User: How does a binder grip a surface where greasy side chains sit among charged ones, spread over helices and loops? My target is an R3H domain-containing protein from Gongylonema pulchrum, and my binder is a nanobody.

Target: MHKNAKDRHMLLQLEEHMIKLVKDPERNSQKFPAMSSYNRMLVHRVAAFFGLDHNVDQNGTAVVVNKTSHTRLFWTCL

Starting nanobody: QVQLQESGGGLVQPGGSLRLSCTASESISSMILIGWYRQISGKERELVARIRILSGILDYSDSVKGRFTITRDNTKNTVYLQMNSLKRGDTAVYYCNALLVRGNRVYDIWGQGTQVTVSS

Here is the predicted structure of the unmutated complex.
């Protein structure tokens, strides 16, 4: 994956969105704006890193990211 | 089951230094976030420092910037918090925290904490 300044900024923004999604118990999905095929590839790669499902909309221009499950972490306090 | 174990807390005078360690039972490279929070008595836990594993970006709270440094050693599955120029206001229980994915589940994992006391 290319790590130029433009890609770094995009990855940072995507990370923020994914972190907010996974920590928000009231949301299960995030739709991203329509974007280039290259930027959609970045969304897919970040979603995969986070273990999230990722699909494109019917027009093939926007990526929708979905949680596969919710996790409550009881075990670290025992 | 992923576990985090903190060590390195203790009593130190103002202006002193401590180094905290957090050893994970699994590879740090597979985590999303790993870092340190603290709980000052009577307050909510607050972020101190963390590593965003994918991007490599380090986040520090404003209150510790320039004094604390987070680092990691992937071969030991350990993150470190170097705390310099400690102040009485840094007295807290310091917790290691990690966010990771396992089997399509997202886990927010906490250690048991290590006490840091800054007192003359």
């Amino acid at each position: 994956m290319h790590k130029n300044a433009k890609d770094r900024h995009m990855l940072l923004q995507l990370e923020e969105h994914m972190i907010k999604l996974v920590k928000d118990p009231e949301r299960n999905s995030q739709k991203f704006p329509a974007m280039s095929s290259y930027n959609r590839m970045l969304v897919h790669r970040v979603a995969a890193f986070f273990g999230l499902d990722h699909n494109v909309d019917q027009n093939g221009t926007a990526v929708v990211v979905n949680k596969t499950s919710h996790t409550r972490l009881f075990w670290t306090c025992l | 089951q992923v576990q985090l174990q903190e060590s390195g807390g203790g009593l130190v005078q103002p202006g002193g230094s401590l180094r905290l360690s957090c050893t994970a039972s699994e590879s740090i490279s597979s985590m999303i976030l790993i870092g340190w929070y603290r709980q000052i008595s009577g307050k909510e836990r607050e972020l101190v420092a963390r590593i965003r594993i994918l991007s490599g970006i380090l986040d520090y709270s404003d209150s510790v910037k320039g004094r604390f440094t987070i680092t990691r050693d992937n071969t030991k599955n350990t993150v470190y918090l170097q705390m310099n120029s400690l102040k009485r206001g840094d007295t807290a229980v310091y917790y290691c925290n990690a966010l990771l994915v396992r089997g399509n589940r997202v886990y927010d994992i906490w250690g048991q904490g290590t006490q840091v006391t800054v007192s003359s």

Reply: It has to bury nonpolar surface while leaving charges either paired or in water. All structures and binding effects here are computational predictions, not experimental measurements. Numbering runs sequentially along each chain, not by an antibody scheme.

User: The starting nanobody has no reliable pose, so its contacts are unknown. Is a variant with Ile32Leu and Leu33Tyr in CDR1 and Tyr107Phe in CDR3 worse at binding?

Reply: Yes, it is predicted to be worse. It also lacks a reliable pose, so contacts cannot explain why.

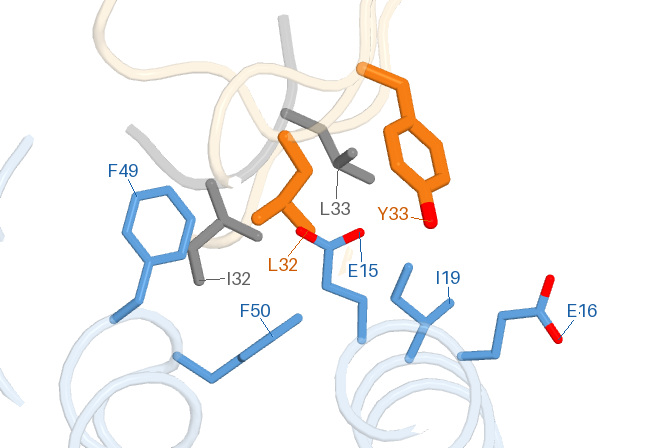
Ile32Leu and Leu33Tyr, with old side chains gray, new ones orange, and target residues including Glu15, Ile19 and Phe50 blue. These views use one predicted model apiece and draw its polar contacts as dashes; the description keeps to bonds found in a majority of the models.

User: Characterise the effect of Met31Val, Leu33Val and Tyr107Leu, in those same loops.

Reply: Unfavourable: predicted binding suffers. The placement remains too uncertain to suggest a cause, and the starting design stays.

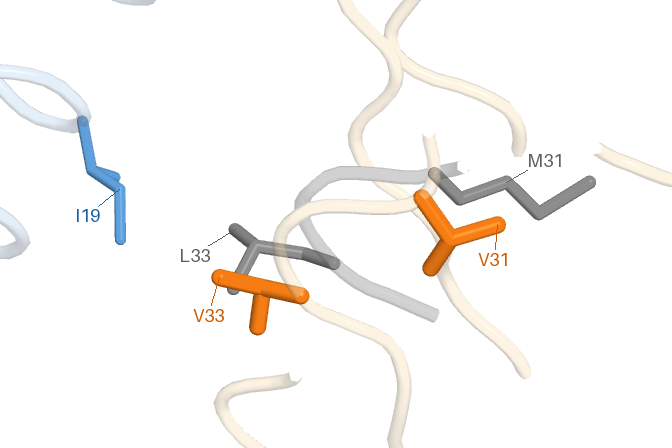
Met31Val and Leu33Val, with target Ile19.

User: Is Arg52Phe, in CDR2, an upgrade over the start?

Reply: Yes, it's a predicted upgrade and is carried forward. A credible pose emerges, with Phe52 against target Leu12, Glu15, Glu16 and Ile19. The ring probably suits the aliphatic side chains and glutamate stems along this helix.

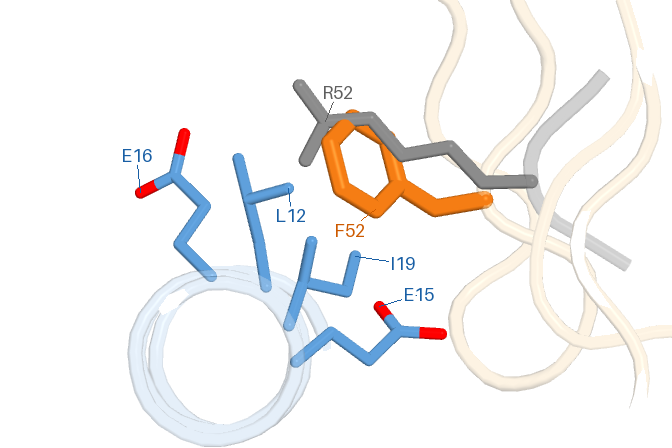
Arg52Phe, with target Leu12, Glu15, Glu16 and Ile19.

User: Tell me whether Leu33Lys with Asn104Gln affects binding. Leu33 rests on target Ile19, while Asn104, in CDR3, touches target His70 and shares a backbone hydrogen bond with Thr71.

Reply: It seems to: modelled binding weakens greatly, and no dependable pose remains. This round alone cannot separate the two substitutions.

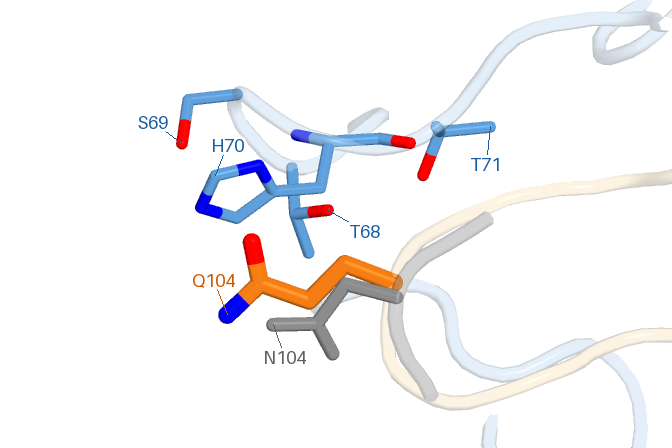
Asn104Gln laid onto the earlier pose, with target Thr68, Ser69, His70 and Thr71.

User: Would Leu33Lys alone, replacing that contact with target Ile19, likely compromise the hold?

Reply: Yes, the predicted hold is far weaker, and the pose is again uncertain. In this design, lysine may put a charge against nonpolar surface without a partner to offset it.

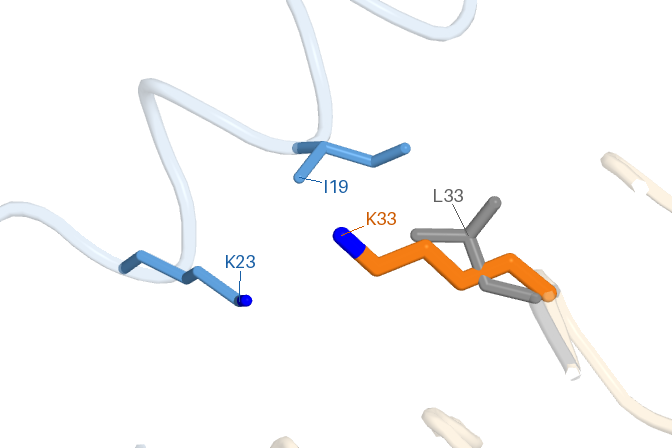
Leu33Lys laid onto the earlier pose, with target Ile19 and Lys23.

User: Next come Ser29Asp, Phe52Arg and Gly103Arg. Ser29 grazes target Phe49, Phe52 lies along the helix, and Gly103 has no lasting contact. Is this variant worse than the best design so far?

Reply: No, it is predicted to be better, and all three are kept. Asp29 grazes target Phe49, Arg52 leans on Glu15, and Arg103 brushes Thr68. The nanobody shifts, bringing its Ile32 and Leu99 onto target Val22, though its Arg50 now nears the like-charged target Lys23. No single substitution earns the credit, but phenylalanine at 52 is evidently dispensable in this setting.

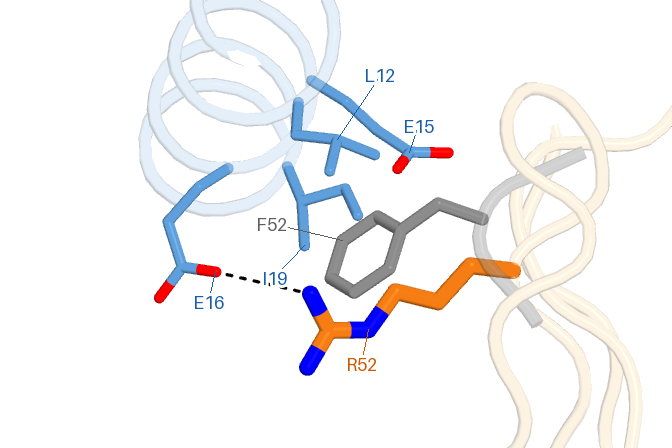
Phe52Arg, with target Leu12, Glu15, Glu16 and Ile19.

User: Characterise the effect of Leu33Lys with Asn104Gln on this new design. Leu33 touches target Ile19, and Asn104 hydrogen-bonds to target Asp53, Asn66 and Thr68.

Reply: Neutral: predicted binding is about the same, and the pair is not kept. Lys33 only skims target Glu15, Glu16 and Ile19, while Gln104 hydrogen-bonds to Gly51 and Thr68. The pose moves and binder Arg52 gains a salt bridge with target Glu15, which may offset the lost packing.

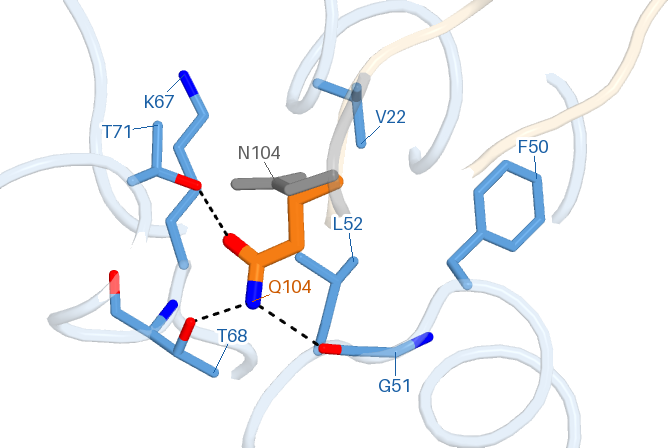
Asn104Gln, with the old binder laid onto the new pose beside target Gly51, Leu52, Lys67 and Thr68.

User: Are Ile32Trp, Ser55Arg and Ile57Met together an upgrade? Ile32 nestles against target Ile19, Val22 and Phe50. In CDR2, Ser55 hydrogen-bonds to target Glu15 and Ile57 touches Leu12.

Reply: No, they're a large predicted downgrade, with no trustworthy pose. Tryptophan may overfill its space, or arginine may disrupt serine's hydrogen bonds, but neither is isolated.

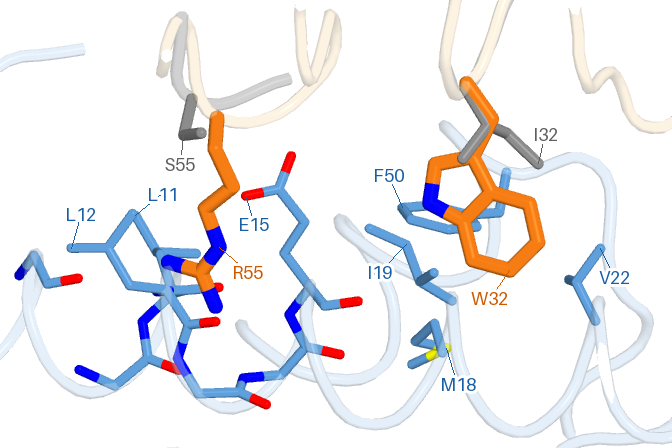
Ile32Trp and Ser55Arg laid onto the earlier pose, with target residues including Glu15, Ile19, Val22 and Phe50.

User: Tell me whether Ile57Val with Tyr107Leu affects binding. Ile57 contacts target Leu12, and Tyr107 contacts target Leu73.

Reply: It seems to: computed binding improves, and both are carried forward. Val57 just brushes target Arg8 and Leu12, and Leu107 has no steady partner. Binder Ser55 gains a backbone hydrogen bond to target Arg8, while binder Asn104 lets go of target Asp53 and Lys67. Smaller side chains may let the loops settle, though the contacts don't clearly explain the gain.

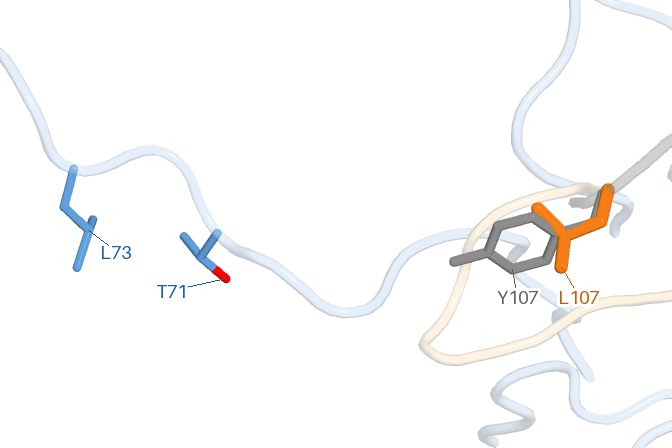
Tyr107Leu, with target Thr71 and Leu73.

User: Would Val101Met likely compromise the hold? Val101, in CDR3, touches target Val22.

Reply: Unlikely; the hold is predicted to tighten, and Met101 joins the best design so far. It keeps target Val22 and also reaches Phe50, Gly51, Leu52 and Lys67. The longer, flexible side chain probably fills a largely nonpolar space that valine cannot span.

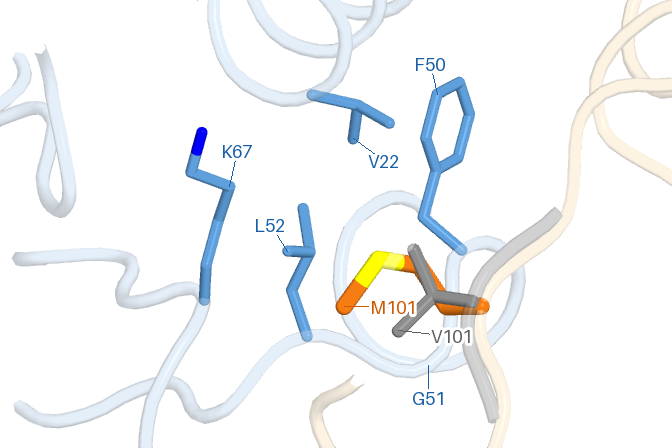
Val101Met, with target Val22, Phe50, Gly51, Leu52 and Lys67.

User: Binder Val106, in CDR3, also sits on target Val22. Is the Val106Leu variant worse at binding?

Reply: Yes, it is predicted to be far worse. Leu106 touches target Val22 and Lys23, but the pose shifts, pulling binder Ile32 off Val22 and binder Leu33 off Ile19. The extra bulk seems to buy a local contact at the cost of packing elsewhere.

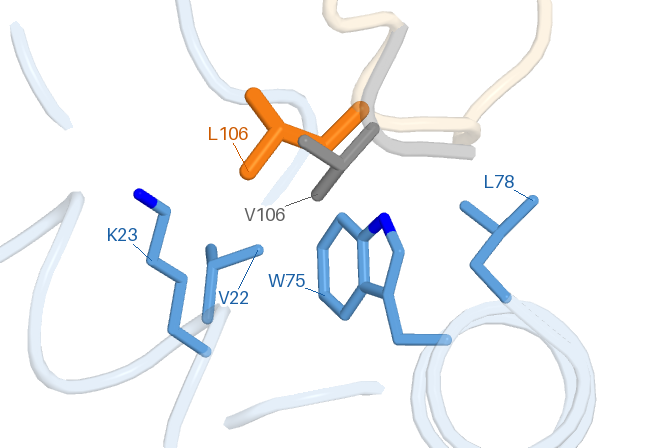
Val106Leu, with the old binder laid onto the new pose beside target Val22, Lys23, Trp75 and Leu78.

User: Characterise the effect of Leu54Glu. Leu54, in CDR2, lies against target Leu11, Val46 and Phe49, and its backbone hydrogen-bonds to Glu15.

Reply: Unfavourable: predicted binding suffers badly, and the pose becomes uncertain. Burying a carboxylate in that greasy patch, near the acidic target Glu15, is probably costly.

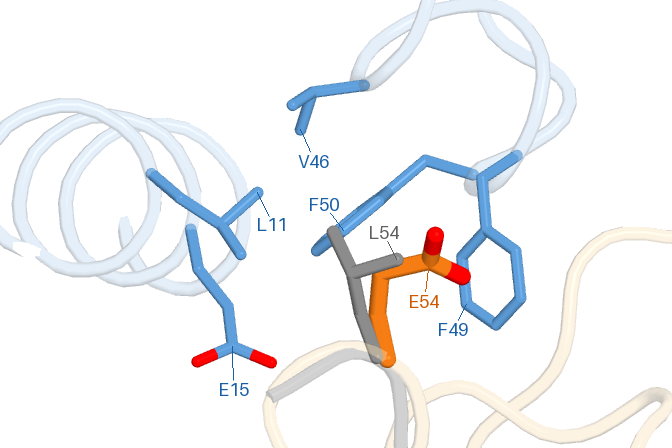
Leu54Glu laid onto the earlier pose, with target Leu11, Glu15, Val46 and Phe49.

User: Are Leu33Lys, Ile53Thr and Asn104Gln an upgrade? Leu33 meets target Ile19, Ile53 in CDR2 meets Phe49, and Asn104 now meets Thr68 and Ser69.

Reply: No, they're a predicted downgrade. In a shifted pose, Lys33 forms a salt bridge with target Glu15 and Gln104 hydrogen-bonds to Thr68, but Thr53 has no lasting contact. The polar gains apparently fail to repay the lost nonpolar packing.

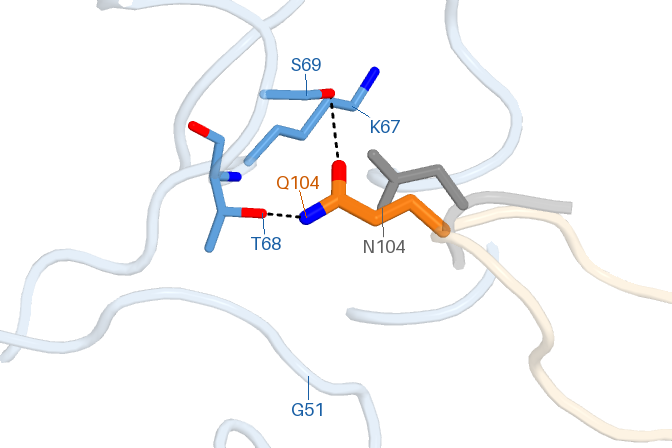
Asn104Gln, with the old binder laid onto the new pose beside target Gly51, Lys67, Thr68 and Ser69.

User: Tell me whether Asn104Gln with Val106Leu affects binding. Asn104 touches target Thr68 and Ser69, and Val106 touches target Val22.

Reply: It seems to: modelled binding weakens sharply. Gln104 hydrogen-bonds to target Thr68 and Thr71, while Leu106 trades Val22 for Lys23 as the pose moves. Leu106 does similar harm alone, so it may account for the loss.

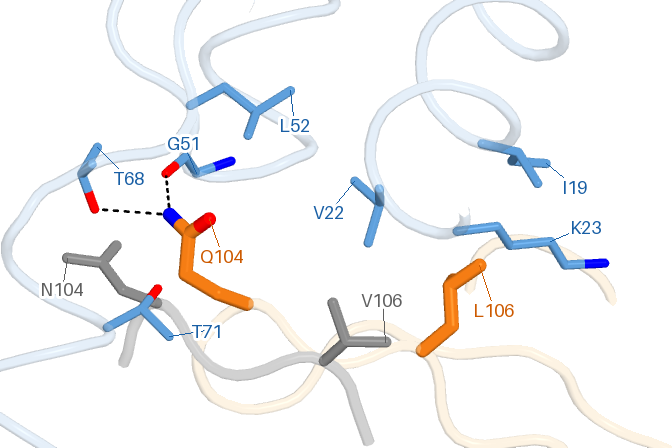
Asn104Gln and Val106Leu, with target residues including Val22, Lys23, Thr68 and Thr71.

User: Would Leu33Lys with Asn104Gln likely compromise the hold now? The old residues still touch target Ile19, Thr68 and Ser69.

Reply: Yes, the predicted hold weakens greatly. Lys33 pairs with target Glu16 and Gln104 bonds to the Gly51 backbone, but binder Ile32 leaves target Val22 as the pose shifts. This pair is neutral before Val57, Leu107 and Met101 arrive, so the improved fit perhaps has more to lose from moving.

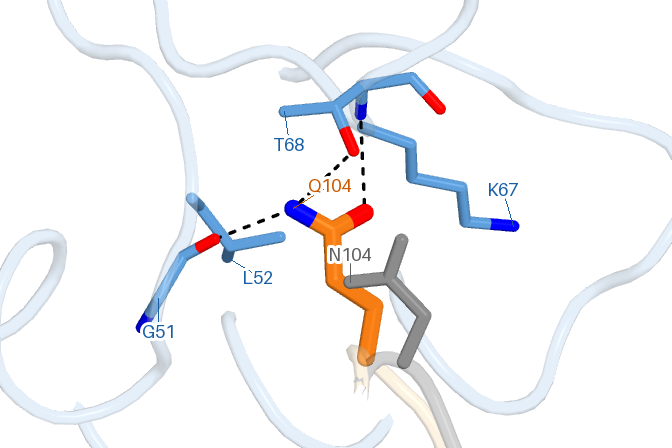
Asn104Gln, with the old binder laid onto the new pose beside target Gly51, Leu52, Lys67 and Thr68.

User: Is the variant with Leu33Lys and Val57Ile worse than the best design so far? Leu33 rests on target Ile19, and Val57 skims target Arg8 and Leu12.

Reply: Yes, it is computed to be far worse. Ile57 contacts target Arg8 and Leu12 more fully, and Lys33 forms a salt bridge with Glu16. Yet binder Ile32 again leaves target Val22, a shift shared with other Lys33 variants, which casts suspicion on the lysine.

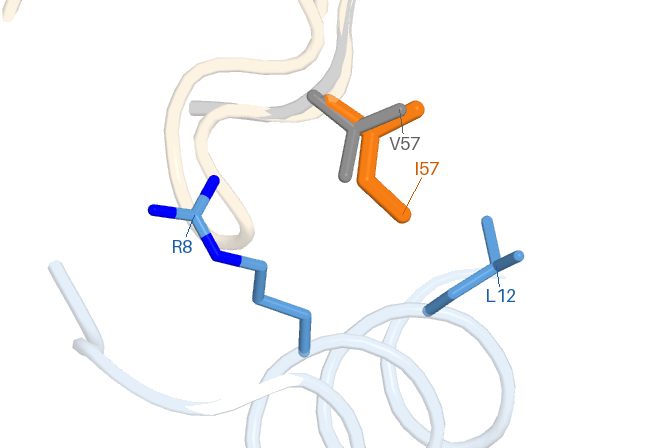
Val57Ile, with the old binder laid onto the new pose beside target Arg8 and Leu12.

User: Characterise the effect of Met101Val, Asn104Gln and Val106Leu. Met101 bridges target Val22, Phe50, Gly51, Leu52 and Lys67, Asn104 touches Thr68 and Ser69, and Val106 touches Val22.

Reply: Unfavourable: predicted binding suffers greatly. In an altered pose, Val101 only grazes target Phe49, Phe50 and Gly51, and Gln104 brushes His70. Leu106 reaches target Val22, Thr71 and Leu73 and shares a backbone hydrogen bond with His70. Earlier single substitutions suggest that both Val101 and Leu106 contribute to the loss.

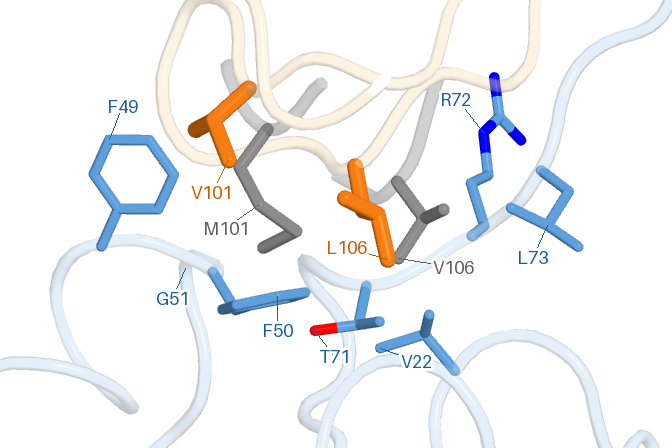
Val106Leu and Met101Val, with the old binder laid onto the new pose beside target Val22, Phe50, Thr71 and Leu73.

User: Is Ile53Thr with Met101Val an upgrade? Ile53 lies on target Phe49, and Met101 sits among target Val22, Phe50 and their neighbours.

Reply: No, it's a large predicted downgrade, without a reliable pose. Trimming nonpolar surface from two loops probably removes too much support.

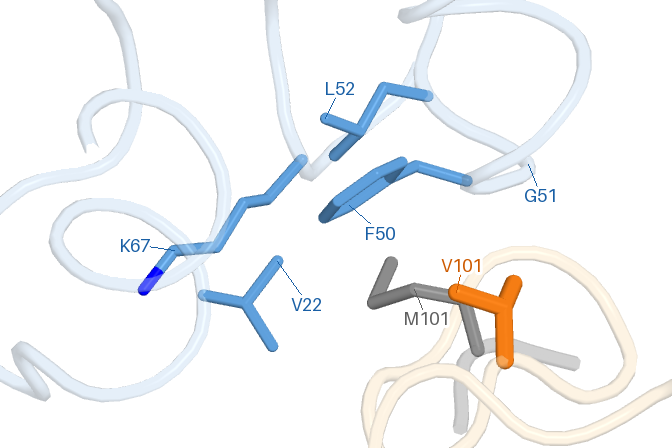
Met101Val laid onto the earlier pose, with target Val22, Phe50, Gly51, Leu52 and Lys67.

User: Tell me whether Arg103Asp affects binding. Arg103, in CDR3, has no steady target contact at this stage.

Reply: It seems to: predicted binding weakens. Asp103 has no steady partner either, though binder Leu54 loses touch with target Leu11. Longer-range electrostatics or loop shape may matter, but direct contacts don't explain it.

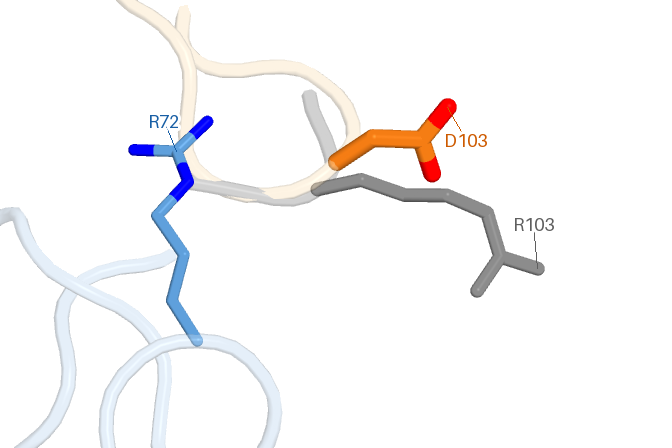
Arg103Asp, with target Arg72.

User: Which design is best overall?

Reply: The one from the Val101Met round, carrying Ser29Asp, Ile57Val, Val101Met, Gly103Arg and Tyr107Leu, with position 52 back to arginine. It is predicted to bind far better than the start, with moderate confidence in its interface.

Final nanobody: QVQLQESGGGLVQPGGSLRLSCTASESIDSMILIGWYRQISGKERELVARIRILSGVLDYSDSVKGRFTITRDNTKNTVYLQMNSLKRGDTAVYYCNALLMRRNRVLDIWGQGTQVTVSS

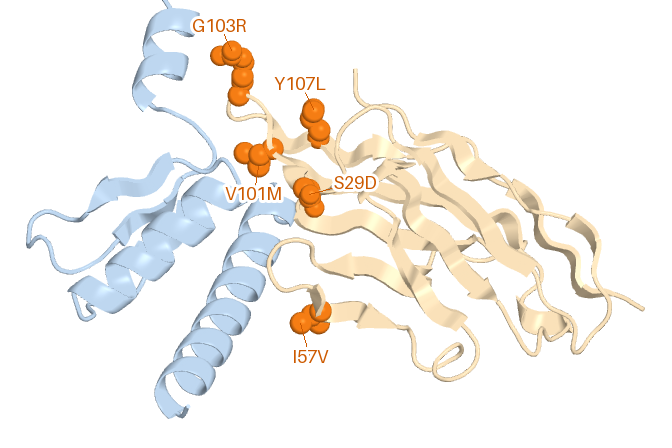
The final complex, with the target pale blue, the binder pale orange, and side chains that differ from the start as orange spheres.

User: What does this target want from a binder?

Reply: The predictions favour nonpolar side chains of well-matched size. In CDR1, Ile32 covers target Val22 and Phe50, and Leu33 covers Ile19. In CDR2, Ile53 and Leu54 share target Phe49, with Leu54 also reaching Leu11 and Val46. In CDR3, Leu99, Met101 and Val106 gather around target Val22, with long, flexible methionine preferred at 101 and compact valine at 106.

Polar residues border this core. Binder Arg52 lies along target Glu15 and Ile19, the small Ser55 hydrogen-bonds to target Arg8 and Glu15, and Asn104 rests on target Thr68 and Ser69.

The predictions disfavour acidic residues at binder positions 54 and 103, leucine at 106, and lysine at 33, whose variants at best break even. An added salt bridge or hydrogen bond is not expected to improve binding when it comes with a shift that disturbs the nonpolar core.